The starting design is a nanobody that rests against its target, a DUF2922 domain-containing protein, mainly through its CDR3 loop. The loop runs alongside a target strand and reaches over to a helix. All structures and outcomes here are a model's predictions, and real binding may differ.

Target: METLRYTYLYEVISTGEKSEFSQMATSKEEAAALIVARIADLEFTGEEDIKLGDLIAISKQVGDNYVACEGCAS

Starting nanobody: QVQLQESGGGLVQAGGSLRLSCAASGSTSLIDEYGWYRQAPGKQRELLASILRDGSTNYADSVKDRFTISRDNAKNTVYLQINSLKPEDTAVYYCNSQWYIDSYGVRSYWGQGTQVTVSS

Backbone model:
Amino acid sequence: METLRYTYLYEVISTGEKSEFSQMATSKEEAAALIVARIADLEFTGEEDIKLGDLIAISKQVGDNYVACEGCAS
Amino acid sequence: QVQLQESGGGLVQAGGSLRLSCAASGSTSLIDEYGWYRQAPGKQRELLASILRDGSTNYADSVKDRFTISRDNAKNTVYLQINSLKPEDTAVYYCNSQWYIDSYGVRSYWGQGTQVTVSS
């Protein structure tokens, strides 16, 4: 399985923080699960407090320019 | 949480210069890398320059002779000096900050952008 960098929008519901998190993973589903878990841990909150938004980019390496991902929506 | 606020954009004649500023606030001690990007209408956002925590810099080949990134750690501010401006440099310029959680995950924050317009 090829490992890619998946970039998702997210919101921390309790604080209202909205930002991006990119995660190396083997699928967009794996990346989504990791991002939610990792942000909840970093914010000292539960996974239910993390609203994961759109997948906005897929890249092959750290440091790639952000590129709109065809077919990444929903 | 990190907030970034760009300033210093505007309308300038070809051949002119601008100094863009990016003021960072919030959890700025966690930031490993700042970057300046730009996006012209209908084009992809492109990386122009980056600066690491240790002061190391990197530049896109298209701008390395004209653009200079620097930072003032005491003010939590990153600068982009943009010289010898051309109409092709017209774009919204964005500041970015990245916190490398580890080799697998990166938390990233963007500013709202500042418009640079270069007239011929």

Numbering is sequential along each chain and follows no antibody scheme. Binder Tyr104, Val106 and Ser108 pair backbone to backbone with target Met24, Ser22 and Glu20, while binder Trp99, Ile101, Asp102 and Arg107 meet the helix. Each step mutates the parent sequence, meaning the best nanobody so far.

Q: Binder Asp102 forms a salt bridge with Arg38 on the target helix. What happens with Asp102 to Thr?

A: The model finds the variant less likely to bind, and the parent sequence stays. Thr102 cannot be placed reliably, so the loss of the charge pair is only a plausible explanation.

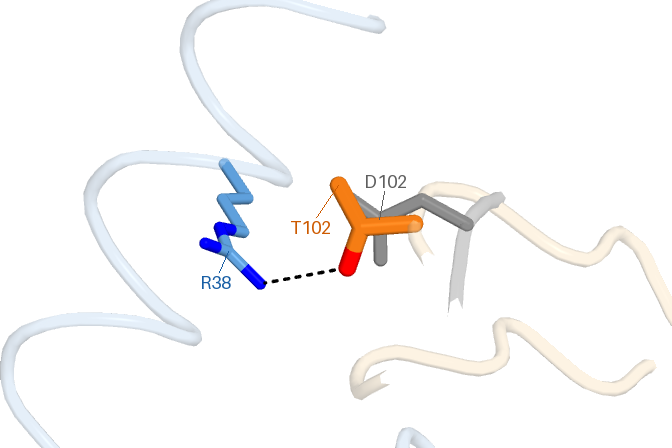
Asp102 to Thr beside target Arg38, with the old side chain gray, the new one orange and the target blue. The close-ups each come from a single predicted structure, whose polar contacts are dashed; a bond that most other predictions lack is treated as absent in the text.

Q: Binder Tyr104 lies against target Met24 and makes a backbone hydrogen bond to Gln23, while binder Val106 pairs with target Ser22. What comes of Tyr104 to Asp with Val106 to Ile?

A: This design is more likely to bind, by the model, and becomes the parent sequence. The strand pairing holds, and target Arg5 joins the interface: Ile106 leans on it, and the backbones of binder Ser103 and Asp104 hydrogen-bond to it. Engaging Arg5 may explain the gain, though neither mutation can be credited alone.

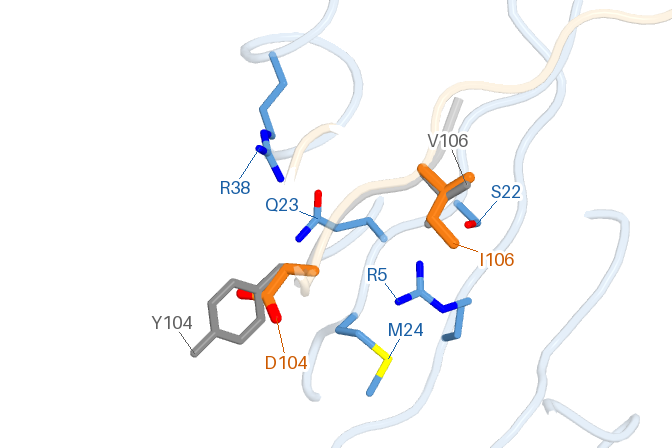
Tyr104 to Asp and Val106 to Ile, with target Arg5, Ser22, Gln23, Met24 and Arg38.

Q: Binder Ile106 touches target Arg5 and Ser22, and the backbone of binder Ser108 bonds to target Ser19 and Glu20. How does Ile106 to Tyr with Ser108 to Leu fare?

A: Binding is predicted to be less likely, so the pair is dropped. Tyr106 adds a hydrogen bond to target Ser22 and Leu108 covers target Glu20 and Phe21, but packing is lost between binder Trp99 and target Leu42, and between binder Tyr109 and target Glu17. The added bulk may shift the loop.

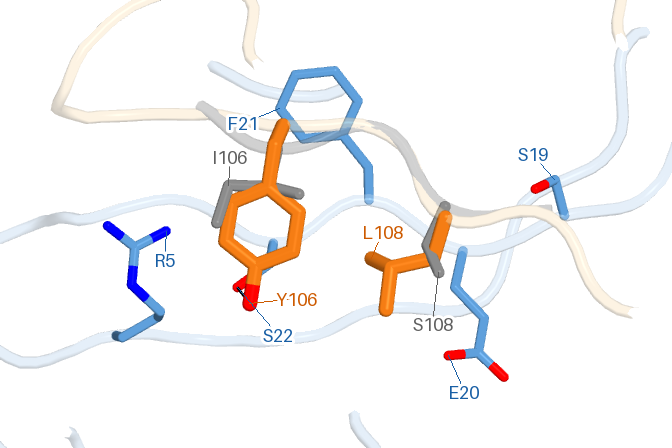
Ile106 to Tyr and Ser108 to Leu, with target Arg5 and Ser19 through Ser22.

Q: Binder Ile101 sits on a hydrophobic patch formed by target Phe21 and Leu42. What does Ile101 to Val do?

A: The modelled chance of binding is about unchanged, and the parent sequence keeps Ile101. Valine reaches the same residues, which suggests that the extra carbon of isoleucine matters little.

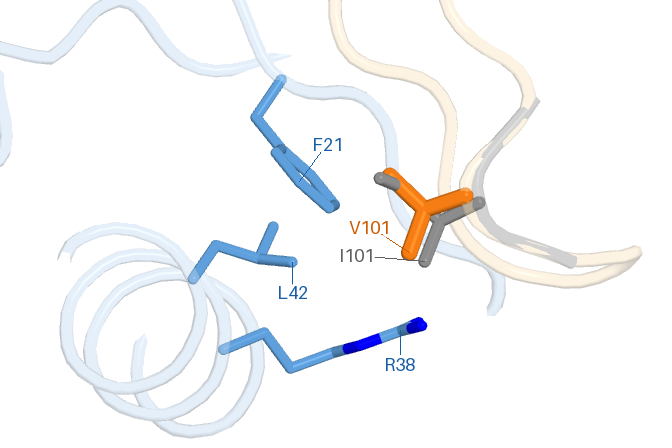
Ile101 to Val, with target Phe21, Arg38 and Leu42.

Q: Binder Trp99, early in CDR3, also rests on target Leu42. What about Trp99 to Glu?

A: By the model, the nanobody is now more likely to bind, and Glu99 enters the parent sequence. It makes no consistent contact with the target, so the contacts do not explain the gain. The tryptophan's packing appears dispensable.

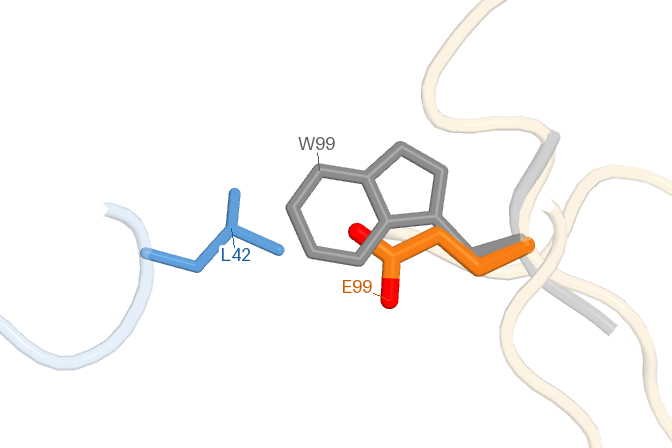
Trp99 to Glu, with target Leu42.

Q: Binder Asp104 contacts target Arg5 and Met24, and binder Ile106 contacts target Arg5 and Ser22. What follows from Asp104 to Phe with Ile106 to Leu?

A: The prediction is a design less likely to bind, and neither mutation is kept. Leu106 preserves the old contacts, while Phe104 stays on Met24 and moves a backbone hydrogen bond from target Arg5 to Gln23. The cost could come from removing a negative charge near the target's arginines, or from losing isoleucine's beta branch, which suits an extended strand.

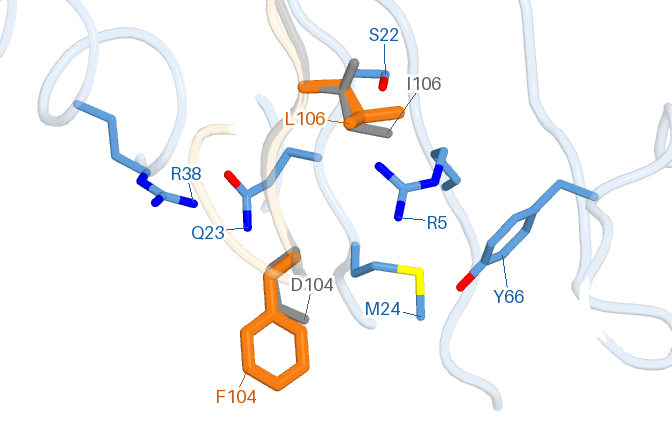
Asp104 to Phe and Ile106 to Leu, with target Arg5, Ser22, Gln23, Met24, Arg38 and Tyr66.

Q: Binder Arg107 stretches across target Tyr10, Phe21 and Leu42 and forms a salt bridge with Glu43. What is the effect of Arg107 to Ser?

A: The model rates this variant far less likely to bind, so Arg107 stays. Serine retains only the contact with Phe21. Arginine probably does two jobs here, covering hydrophobic surface with its long stem and pairing with an acid at its tip.

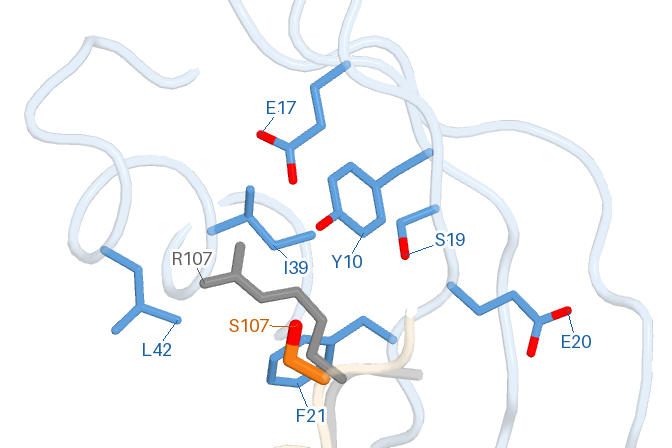
Arg107 to Ser, with nearby target residues including Tyr10, Phe21, Ile39 and Leu42.

Q: The backbone of binder Ser103 bonds to target Arg5, and binder Arg107 spans the target's strands and helix. What results from Ser103 to Asp with Arg107 to Ile?

A: The predicted likelihood of binding falls sharply, leaving the parent sequence as it is. Asp103 only grazes target Arg5 and Met24, and Ile107 meets just target Phe21. A hydrophobic side chain seems unable to replace arginine's reach and charge, although Asp103 may share the blame.

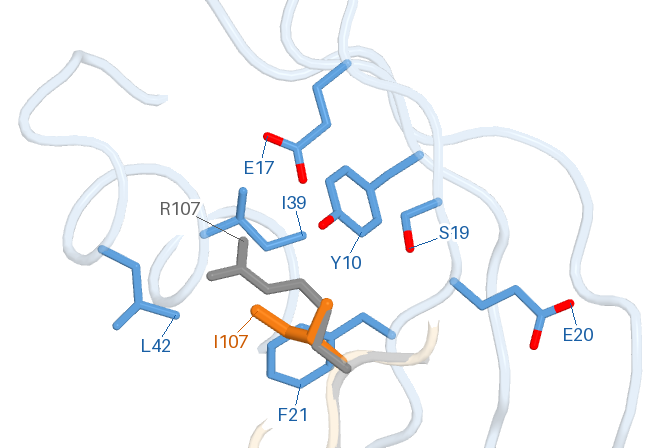
Arg107 to Ile, with nearby target residues including Tyr10, Phe21, Ile39 and Leu42.

Q: Binder Gly105 lies between strand-pairing residues and lightly brushes target Arg5, Phe21, Ser22, Gln23 and Arg38. How does Gly105 to Pro turn out?

A: It is far less likely to bind, by the model, and is discarded. The proline's position is too uncertain to read contacts from. Its ring restricts the backbone and takes up space, either of which could disturb the pairing on both sides.

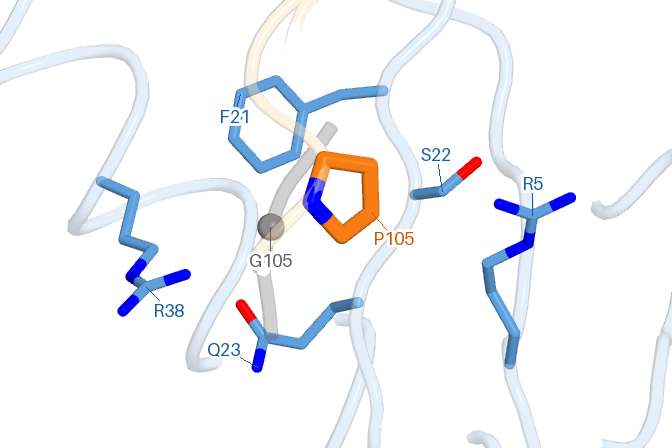
Gly105 to Pro, with target Arg5, Phe21, Ser22, Gln23 and Arg38.

Q: Binder Asp102 and Arg107 form salt bridges with target Arg38 and Glu43, respectively. What happens with Asp102 to Gln and Arg107 to Ser together?

A: Binding becomes much less likely in the model, and the parent sequence stands. Gln102 hydrogen-bonds to Arg38, and binder Asp104 gains a salt bridge to that arginine and hydrogen bonds to target Gln23, while binder Ser103 releases target Arg5. Ser107 again touches only target Phe21, and its effect when tried alone could account for this result.

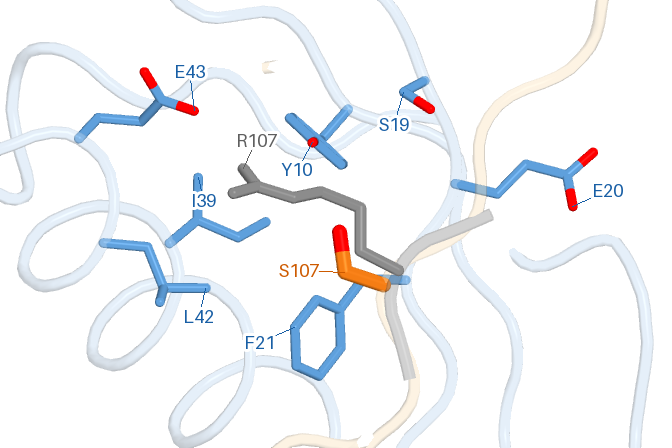
Arg107 to Ser, with nearby target residues including Tyr10, Phe21, Leu42 and Glu43.

Q: Binder Ser108 pairs with target Glu20, and binder Tyr109 lies over target Glu17 and Ser19, hydrogen-bonding to Glu17. What about Ser108 to Pro with Tyr109 to Gly?

A: The model makes this pair far less likely to bind, and it is set aside. Neither new residue has a dependable position. Proline lacks the amide hydrogen used in strand pairing and glycine has no side chain, so this end of the loop may lose its hold.

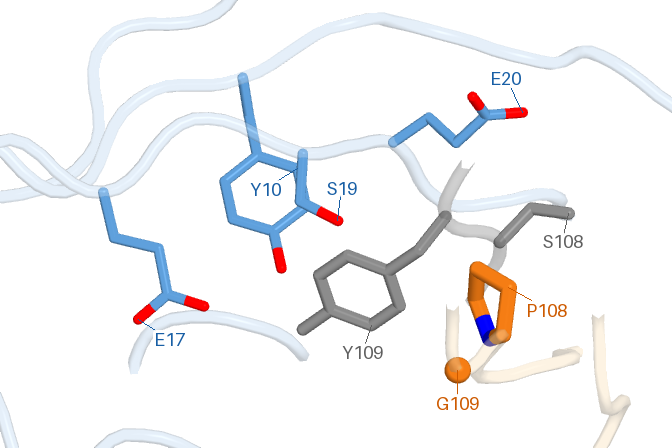
Ser108 to Pro and Tyr109 to Gly, with target Tyr10, Glu17, Ser19 and Glu20.

Q: The same two binder residues contact target Glu17, Ser19 and Glu20. What comes of Ser108 to Asp with Tyr109 to Ile?

A: This variant is also predicted to be far less likely to bind and is not kept. Asp108 maintains the backbone bonds but puts a negative charge beside Glu20, while Ile109 loses Glu17 and scarcely reaches Ser19. Repulsion and the missing tyrosine contacts may both contribute.

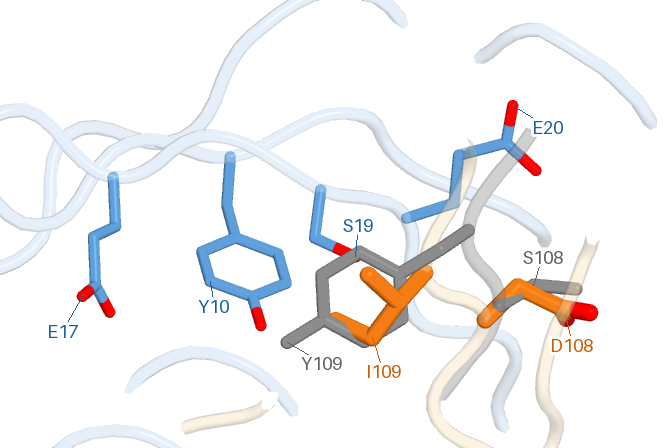
Ser108 to Asp and Tyr109 to Ile, with target Tyr10, Glu17, Ser19 and Glu20.

Q: Binder Ile106 leans on target Arg5 and pairs with Ser22. What does Ile106 to Phe do by itself?

A: It leaves the design less likely to bind, by the model, so isoleucine remains. Phe106 keeps both contacts and adds packing against Ser22, while a backbone bond from binder Asp104 switches from target Arg5 to Gln23. Together with the tyrosine and leucine variants, this suggests that a compact, beta-branched residue fits the position better.

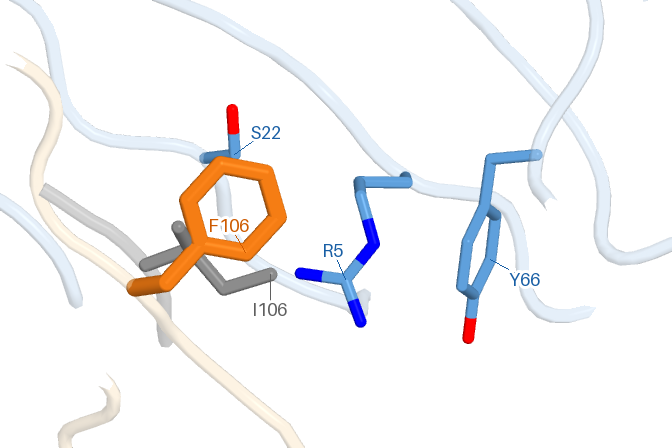
Ile106 to Phe, with target Arg5, Ser22 and Tyr66.

Q: Binder Ile101 covers target Phe21 and Leu42, and binder Asp104 bonds to target Arg5 and Met24. How does Ile101 to Glu with Asp104 to Val fare?

A: The computed chance of binding drops steeply, and both are rejected. The new residues keep the same partners, so contacts alone do not explain it. Placing a charge on a hydrophobic patch is a likely cost, and removing the acid at 104 may be another.

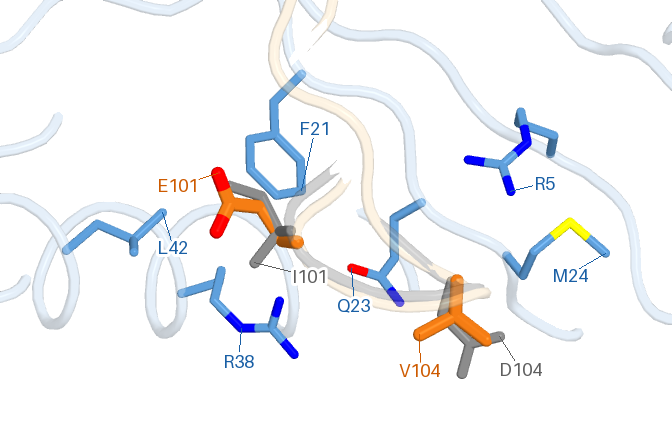
Ile101 to Glu and Asp104 to Val, with target Arg5, Phe21, Gln23, Met24, Arg38 and Leu42.

Q: Binder Ser103 bonds through its backbone to target Arg5, and binder Gly105 skims the target strand. What follows from Ser103 to Asp with Gly105 to Thr?

A: In the model, binding is far less likely, and the parent sequence is retained. Asp103 loses the Arg5 bond, while Thr105 presses on target Phe21 and hydrogen-bonds to Gln23. Position 105 may need glycine's small size or flexibility, but Asp103 appears in an earlier steep decline too, so the cause is unresolved.

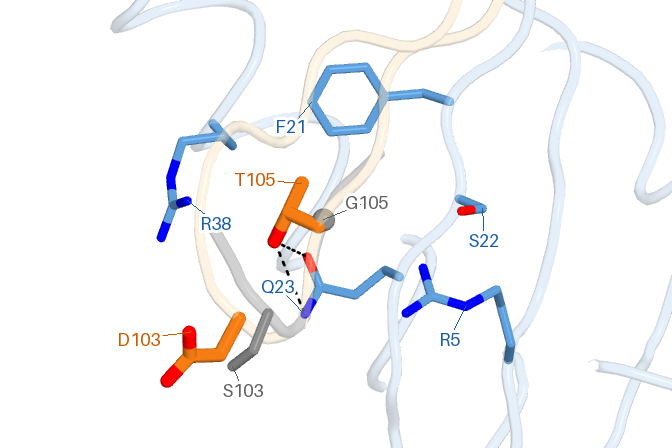
Ser103 to Asp and Gly105 to Thr, with target Arg5, Phe21, Ser22, Gln23 and Arg38.

Q: Binder Asp102 pairs its charge with target Arg38, and binder Ser108 holds target Ser19 and Glu20 through its backbone. What results from Asp102 to Glu with Ser108 to Leu?

A: The design is more likely to bind, by the model, and both mutations join the parent sequence. Leu108 keeps the backbone bonds and spreads over target Glu20, Phe21 and Ser22. Glu102 rests against Arg38, while binder Asp104 takes over the salt bridge and bonds to target Gln23. Binder Ser103 and Asp104 lose their bonds to target Arg5. Either the added packing or the rearranged charge pairing could be responsible. The result also hints that Tyr106 is the liability in the earlier step with Leu108.

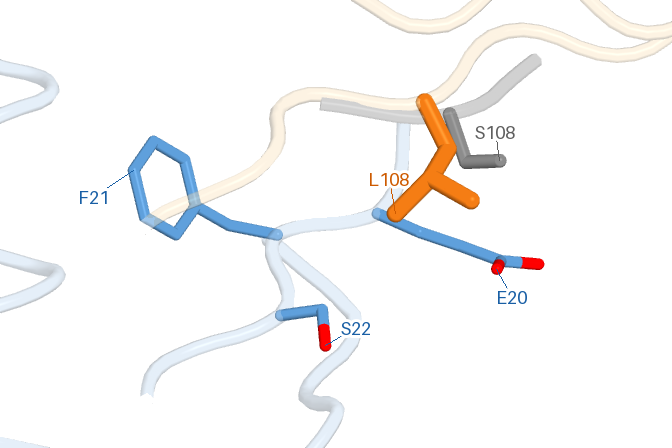
Ser108 to Leu, with target Glu20, Phe21 and Ser22.

The best design overall carries Trp99 to Glu, Asp102 to Glu, Tyr104 to Asp, Val106 to Ile and Ser108 to Leu. The model is confident in its interface and finds it far more likely to bind than the starting nanobody.

Final nanobody: QVQLQESGGGLVQAGGSLRLSCAASGSTSLIDEYGWYRQAPGKQRELLASILRDGSTNYADSVKDRFTISRDNAKNTVYLQINSLKPEDTAVYYCNSQEYIESDGIRLYWGQGTQVTVSS

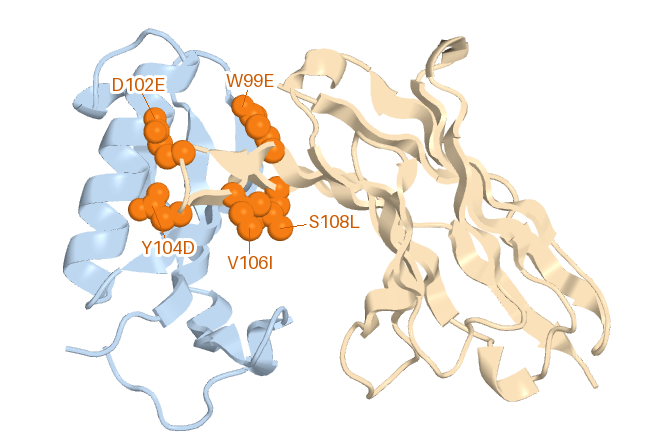
The final complex, with the target pale blue, the binder pale orange and side chains that differ from the start as orange spheres.

Against this target, the predictions favor an extended CDR3 whose positions 104, 106 and 108 pair with the backbone of target Met24, Ser22 and Glu20. The preferred combination has aspartate at 104 near target Arg38, isoleucine at 106 against target Arg5, and leucine at 108 over the strand. The clearest side-chain requirement is binder Arg107, which covers target Phe21 and Leu42 and reaches Glu43. Around this core, the model favors isoleucine or valine at binder position 101, an acid at 102, serine at 103, glycine at 105 and tyrosine at 109, though several of these preferences rest on paired mutations. Glutamate is preferred to tryptophan at 99 despite making no steady contact.

The predictions argue against shortening Arg107, putting proline in the paired stretch or placing an aromatic ring at 106. With less certainty, they also disfavor acids at binder positions 101, 103 and 108. Extra contacts alone do not make a design more likely to bind in the model, so each side chain is best judged by how its charge and shape suit its neighbors.